# Mutating a helical minibinder against a fungal phosphatase

The target was a protein-tyrosine-phosphatase from Leotiomycetes, possibly a single domain of it: MEEKKSAIRVIPDLYLSSFPNELDKKYTHVLNMCMTPHKALSHASHPPESLHLKLLDWDDITPYIPQILMYITTVLENPQNRVLVHCVLGVNRSAAAVIAYLCHRNGSNATTALEYLKGRKLDVQPSAMFLQQIDKYFGYKDTFEVDPMVAFHERLRKRKAGK

The starting binder was a 90-residue, three-helix minibinder: NSMEKVKEAYYDTRYANDFLSYLIEKIKTEELKKKAAEYIKKIKELILEVLESLKKKAEGEEVDFDKVDEKLDEIEDLLEELLKLVEENN

Co-folded model of the target and the binder:
Amino acid sequence: MEEKKSAIRVIPDLYLSSFPNELDKKYTHVLNMCMTPHKALSHASHPPESLHLKLLDWDDITPYIPQILMYITTVLENPQNRVLVHCVLGVNRSAAAVIAYLCHRNGSNATTALEYLKGRKLDVQPSAMFLQQIDKYFGYKDTFEVDPMVAFHERLRKRKAGK
Amino acid sequence: NSMEKVKEAYYDTRYANDFLSYLIEKIKTEELKKKAAEYIKKIKELILEVLESLKKKAEGEEVDFDKVDEKLDEIEDLLEELLKLVEENN
Repeated sequence: MEEKKSAIRVIPDLYLSSFPNELDKKYTHVLNMCMTPHKALSHASHPPESLHLKLLDWDDITPYIPQILMYITTVLENPQNRVLVHCVLGVNRSAAAVIAYLCHRNGSNATTALEYLKGRKLDVQPSAMFLQQIDKYFGYKDTFEVDPMVAFHERLRKRKAGK
Repeated sequence: NSMEKVKEAYYDTRYANDFLSYLIEKIKTEELKKKAAEYIKKIKELILEVLESLKKKAEGEEVDFDKVDEKLDEIEDLLEELLKLVEENN
């Protein structure tokens, strides 16, 4: 019987989700990308190791990229490990962290990594700001030319029309 | 569907935040920084409040979406005022 998933598998042993209220025992490592810490994980006989990077949606992700890459790369060197990357909704901060890792792993720009990730979790929509910061970090050409003022007003019009 | 409302409000908030960041980057003088400070502070506070409400809903708590909408309306109004301020001084 197939179990309903709260997290999606990005690649073998790397998972992405919204904020997990209870962690699946299969995860050996957790990368928490949001301000909210986990409440106690203390009742498992083998609680996961965790890294908590307190990132807000409007923060610059660039200072965190080296630590994100180091953590995920090191964890996945052992095929017995499984890492969960999450934030609150699993669509921006944690998606951006996974995208940075995919860019590193595959030598691809943020747009290519995003296309792959959307094939796994359709609702991911990392901000243009994070994607540009990731591309700048790796020295890739940025394909995002969206004017934030235009994008905001398009979104505002959509919200008003839905009322 | 309440989870769809959460996702839509999250995107509204995220686009507002991207626009705020854009406007902040356009503020080049100390005089303009002083004029914009209360707008920026209030917008950031409202964004955080909306995000906290959406987090609570995702965790299974009840959230008053009418109040979330009111905060989004206020964020939008403040952003339009900040835009005008920036344009008038550039």

The target site combined loop residues, including D57, W58, V88, L89 and Q125 to S127, with a helical stretch from P148 to K160 bearing both hydrophobic and basic side chains. All structures and outcomes described here were computed, and none was measured. Each step mutated the baseline, the best binder up to that point.

## 1. D18E, L72W and D73V

D18E lengthened an acid in helix 1, while L72W and D73V added bulk and removed a charge in helix 3. The starting binder had no reliable pose, so its contacts were unknown. Predicted affinity fell, and the variant was likewise not placed reliably.

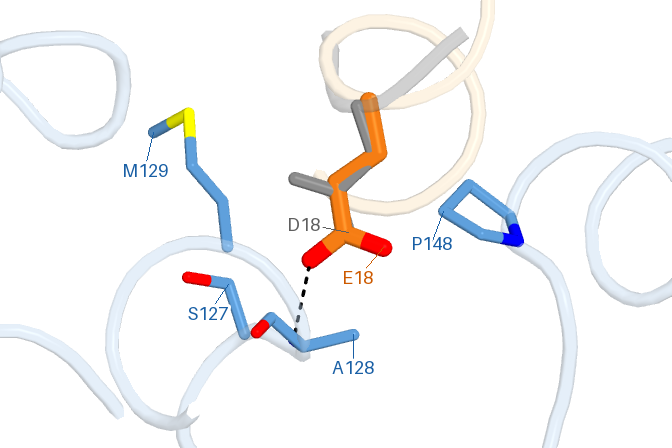
D18E with target S127, A128, M129 and P148; close-ups show old side chains gray, new ones orange and target residues blue. Dashes in these pictures mark polar contacts in a single prediction; the text counts only contacts that most of the models share.

## 2. Y10K, A16V and I47L

An aromatic ring became a charged chain, and two nonpolar residues changed shape, all without known partners. The variant was less likely to bind, by the model, and no contacts emerged to explain why.

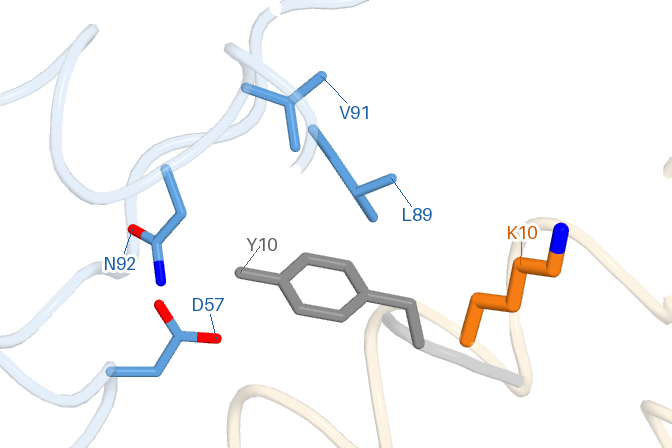
Y10K with target D57, L89, V91 and N92.

## 3. F19V, Y22T and L83T

Three large side chains in helices 1 and 3 became smaller and β-branched. Together they were predicted to destabilize the complex. The pose remained uncertain, but lost hydrophobic surface or weaker helix formation may have contributed.

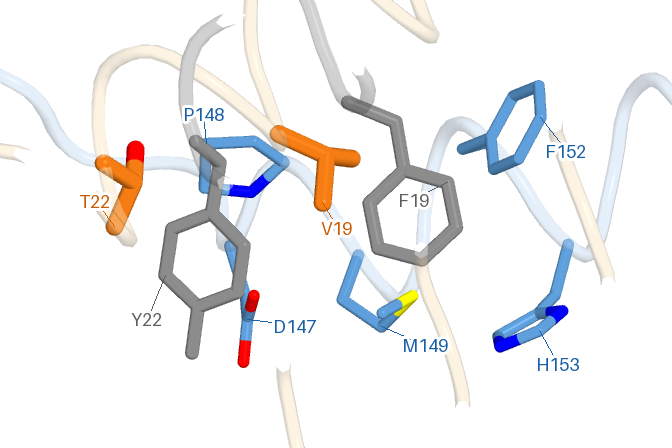
F19V and Y22T with target P148, M149, F152 and H153.

## 4. D12E, E59Q and E76D

One acid was lengthened, one neutralized and one shortened, each in a different helix. This variant was expected to be a weaker binder, with no dependable pose to suggest a cause.

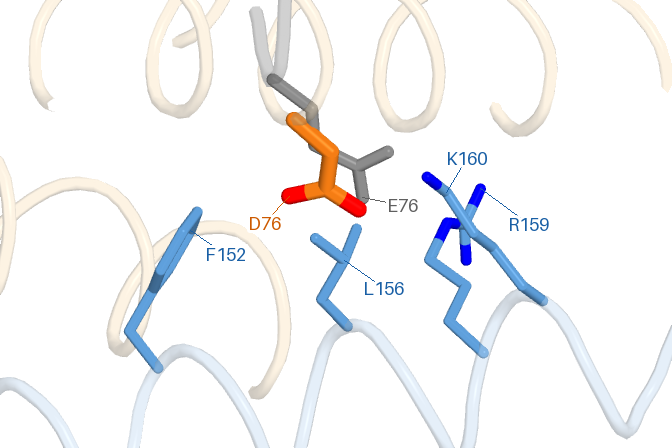
E76D with target F152, L156, R159 and K160.

## 5. R14E, D69S and L83Y

R14E reversed a charge in helix 1, and helix 3 lost an acid and gained a ring. Predicted affinity fell, and the binder's position stayed unresolved.

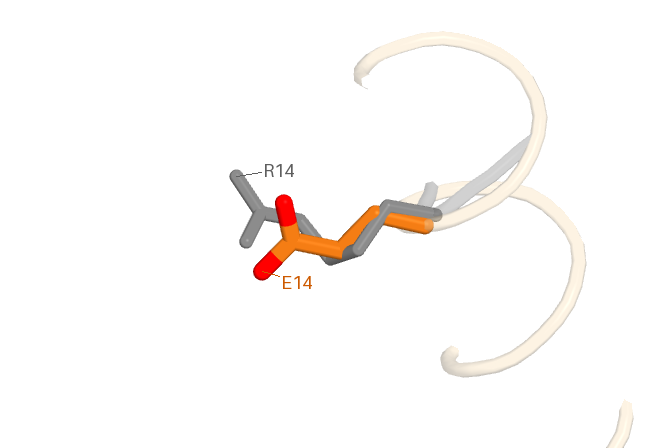
R14E, with the old binder laid onto the new pose and no target residue close enough to draw.

## 6. Y11T, F19Y and D69Q

Helix 1 lost one ring and gained a hydroxyl on another, while an acid in helix 3 became an amide. The model rated binding less likely, again without a trustworthy pose.

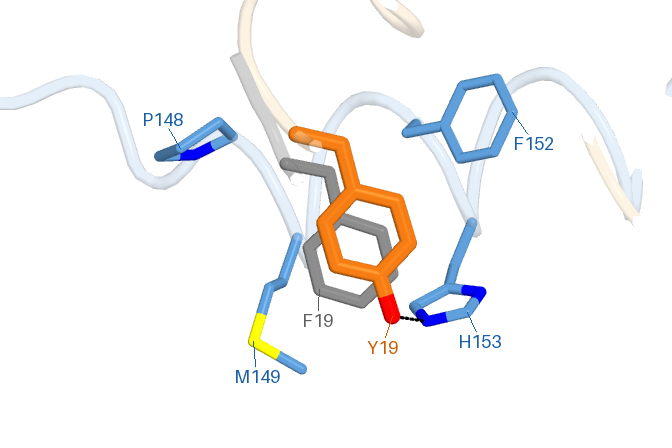
F19Y with target P148, M149, F152 and H153.

## 7. L51F

A helix 2 leucine with no known partner became phenylalanine. Predicted affinity was about the same, and the extra bulk did not settle the pose.

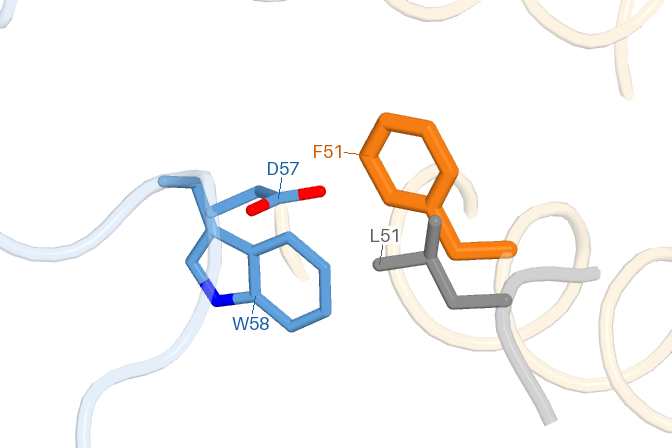
L51F with target D57 and W58.

## 8. Y10Q, D69Y and L83T

Helix 1 gave up a tyrosine, while helix 3 gained one and exchanged a leucine for threonine. A weaker binder was expected, although the uncertain placement left the reason open.

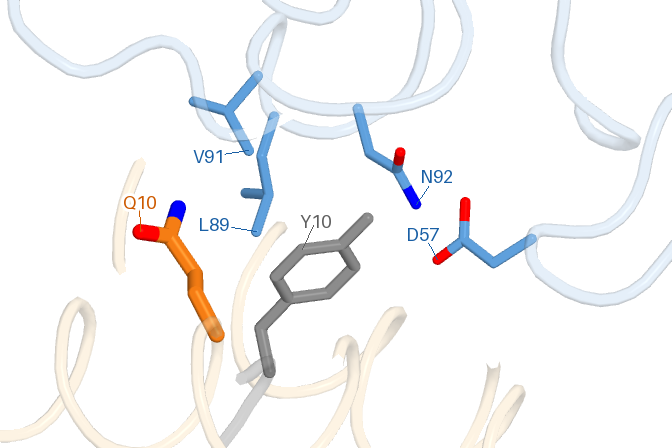
Y10Q with target D57, L89, V91 and N92.

## 9. E8K, Y11F and E76L

Two acids became basic and hydrophobic, respectively, and a tyrosine lost its hydroxyl. The modelled likelihood of binding hardly changed. No pose emerged, and the starting design remained the baseline.

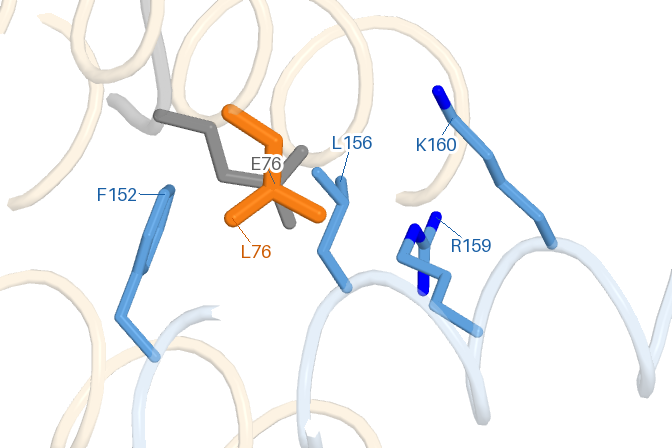
E76L with target F152, L156, R159 and K160.

## 10. A58V

A helix 2 alanine without established contacts gained two methyl groups. The modelled interface improved, and this variant became the baseline.

The binder now had a confident pose, in which V58 rested against target V88 and hydrogen-bonded through its backbone to target N21. Alanine offers the same backbone, so the added nonpolar bulk probably helped seat the helix.

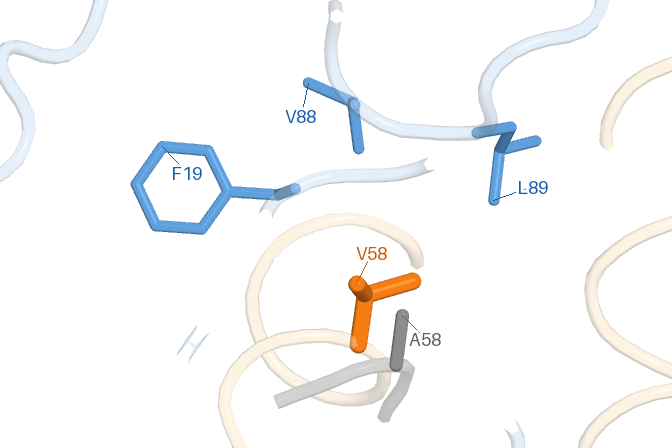
A58V with target F19, V88 and L89.

## 11. V58I, L83N and E87D

Binder V58, against target V88, grew by one carbon. Binder L83, against target M149, became polar, and E87, which had no persistent partner, was shortened. The combination was predicted to destabilize the complex.

The pose became uncertain again. Isoleucine may have crowded the loop, or asparagine may have suited the methionine poorly; the effects could not be separated.

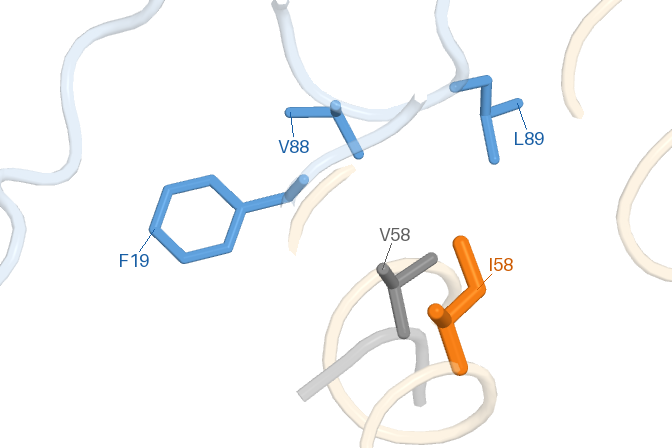
V58I with target F19, V88 and L89.

## 12. A16W, F19L and D73E

Binder A16 touched target F152, and binder F19 lay against target M149, F152 and H153. Binder D73 formed salt bridges with target R159, K160 and K163. With tryptophan, leucine and glutamate in their places, predicted affinity fell sharply.

No reliable pose survived. Tryptophan plausibly overfilled the space beside target F152, while leucine would have covered less of that patch.

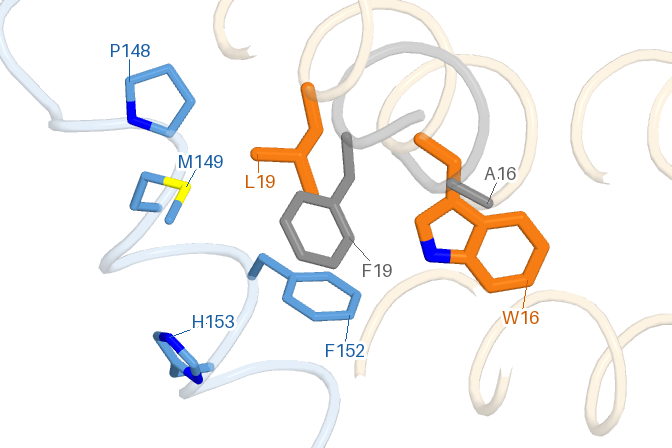
F19L and A16W with target P148, M149, F152 and H153.

## 13. E8D, Y15R and A16I

These mutations shortened binder E8, paired with target R155, and enlarged binder A16, beside target F152. They also put arginine in place of Y15, which hydrogen-bonded to target Q125 and leaned on A151 and R155. The variant was far less likely to bind, by the model.

It could not be placed confidently. The new arginine may have repelled target R155, and position 16 may again have been crowded.

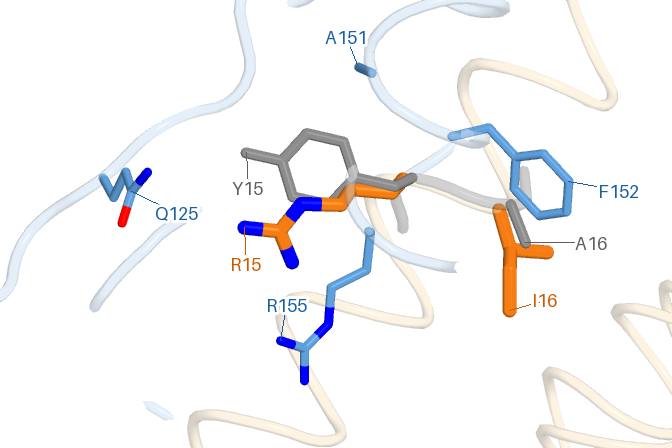
Y15R and A16I with target Q125, A151, F152 and R155.

## 14. D12V, N17V and L54A

Valines replaced binder D12, which formed a salt bridge with target R155 and touched R159, and binder N17, which touched target W58. L54, lacking a consistent partner, became alanine. The modelled interface improved greatly, and all three were carried forward.

V12 nestled among target F152, R155, L156 and R159. V17 contacted target D57, W58 and M129, and A54 met target L89, although binder V6 left that leucine. Burying nonpolar surface, including the arginines' aliphatic stems, probably outweighed the lost salt bridge, but no mutation was tested alone.

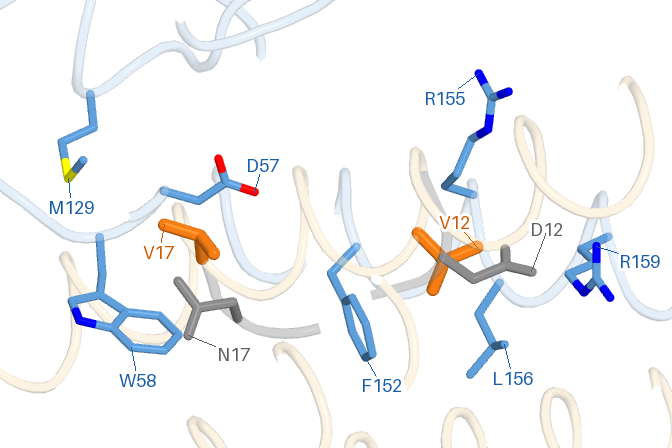
D12V and N17V with target D57, W58, M129, F152, R155, L156 and R159.

## 15. E8G, R14E and K44P

Glycine replaced binder E8, the partner of target R155, and proline replaced K44, which lay against target W58. Binder R14, contacting target N92 and Q125 to S127 and hydrogen-bonding to the P126 backbone, became acidic. A much weaker binder was expected.

The pose was no longer reliable. Glycine and proline both disfavor helices, and glutamate cannot donate arginine's hydrogen bonds, so any of the three could have contributed.

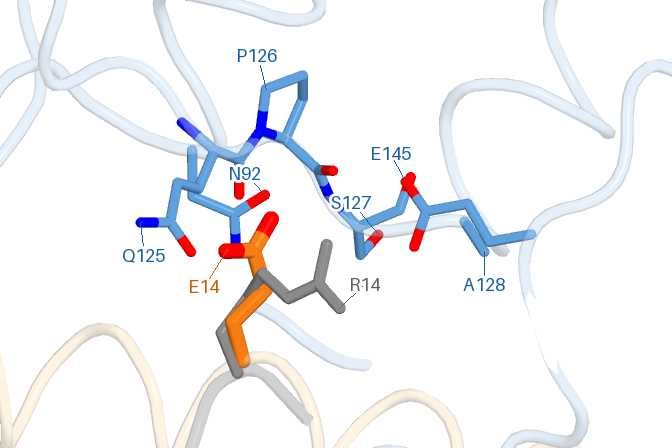
R14E, with the variant laid onto the earlier design's pose, beside target N92, Q125, P126, S127, A128 and E145.

## 16. K5E, K57V and E59Q

Binder K5, whose backbone hydrogen-bonded to target R159, had its charge reversed. K57, without a regular partner, and E59, which only grazed target N21, became neutral. Predicted affinity rose, giving a new baseline.

E5 kept the hydrogen bond and added a salt bridge to target R159, while V57 and Q59 gained no contacts. Elsewhere, binder K55 acquired a hydrogen bond to target T36, and R14 traded some packing for one to the target Q125 backbone. Relief of repulsion near R159 was a plausible, though unisolated, cause.

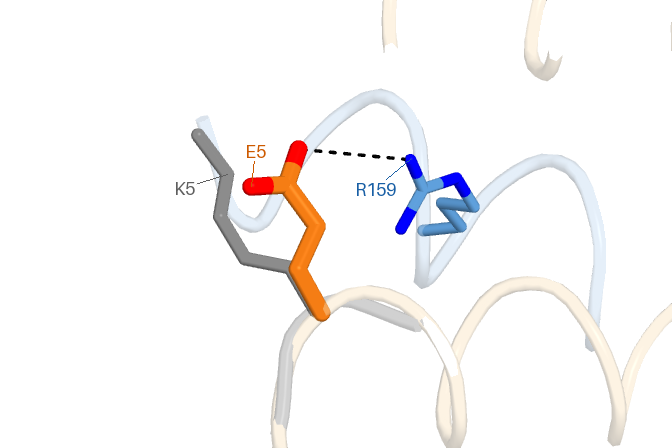
K5E with target R159.

## 17. E5D

The binder acid paired with target R159 was shortened by one carbon. The modelled interface was about as good as before, and E5 was retained.

D5 kept the backbone hydrogen bond but lost the salt bridge, while binder Y22 picked up target M149. Avoiding positive charge here may therefore have mattered more than the bridge itself.

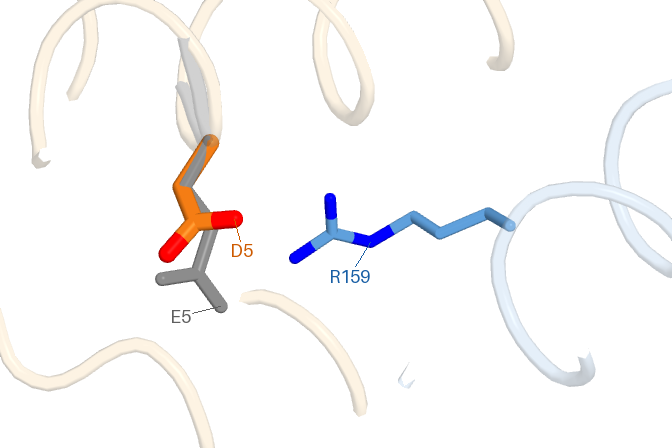
E5D with target R159.

## 18. K55R

Arginine replaced binder K55, which hydrogen-bonded to target T36 and lay against T36 and V88. Predicted affinity held roughly steady, and the baseline was kept.

R55 only brushed those residues, while binder L72 gained contact with target R159. Either the lysine's contacts contributed little, or the changes offset each other.

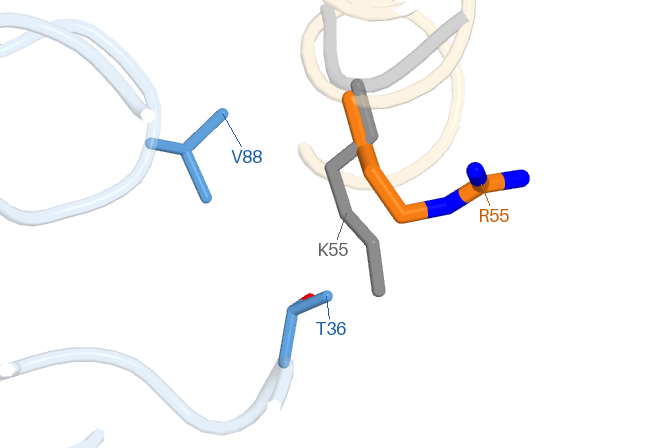
K55R with target T36 and V88.

## The best design and what the target favors

The best design came from step 16 and carried K5E, D12V, N17V, L54A, K57V, A58V and E59Q. It had a confident modelled interface and was expected to bind far more strongly than the start: NSMEEVKEAYYVTRYAVDFLSYLIEKIKTEELKKKAAEYIKKIKELILEVLESAKKVVQGEEVDFDKVDEKLDEIEDLLEELLKLVEENN

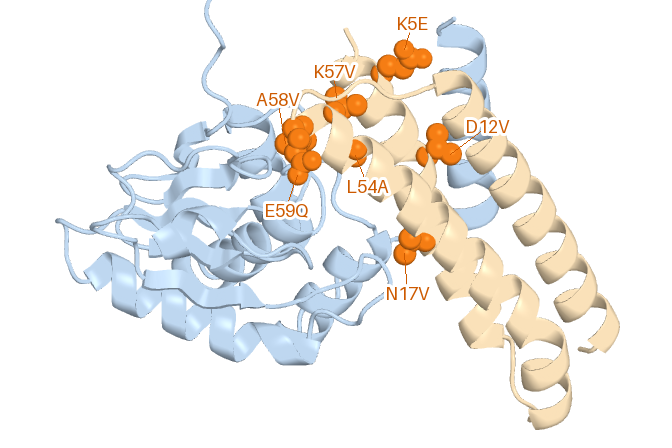
The final complex, with the target pale blue, the binder pale orange and side chains differing from the start as orange spheres.

The predictions favored compact nonpolar residues at the interface: valine at binder position 12 beside target F152 and L156, at 17 beside W58 and M129, and at 58 beside target F19. Only V58 was tested alone. Binder A16, F19, I75 and L79 also covered target F152, with L83 on M149.

In the favored design, binder Y10, Y11 and Y15 combined ring packing with hydrogen bonds, while R14 and D18 bonded to the target backbone from Q125 to M129. Binder acids at 5, 8, 69, 73 and 76 faced target R155, R159 and K160, although not every salt bridge was needed.

The predictions argued against bulk at binder position 16, a smaller residue at 19, a polar one at 83, positive charge at 5 or 15, an acid at 14, and glycine or proline within the helices. Each of these cautions rested on combined mutations and remained an inference.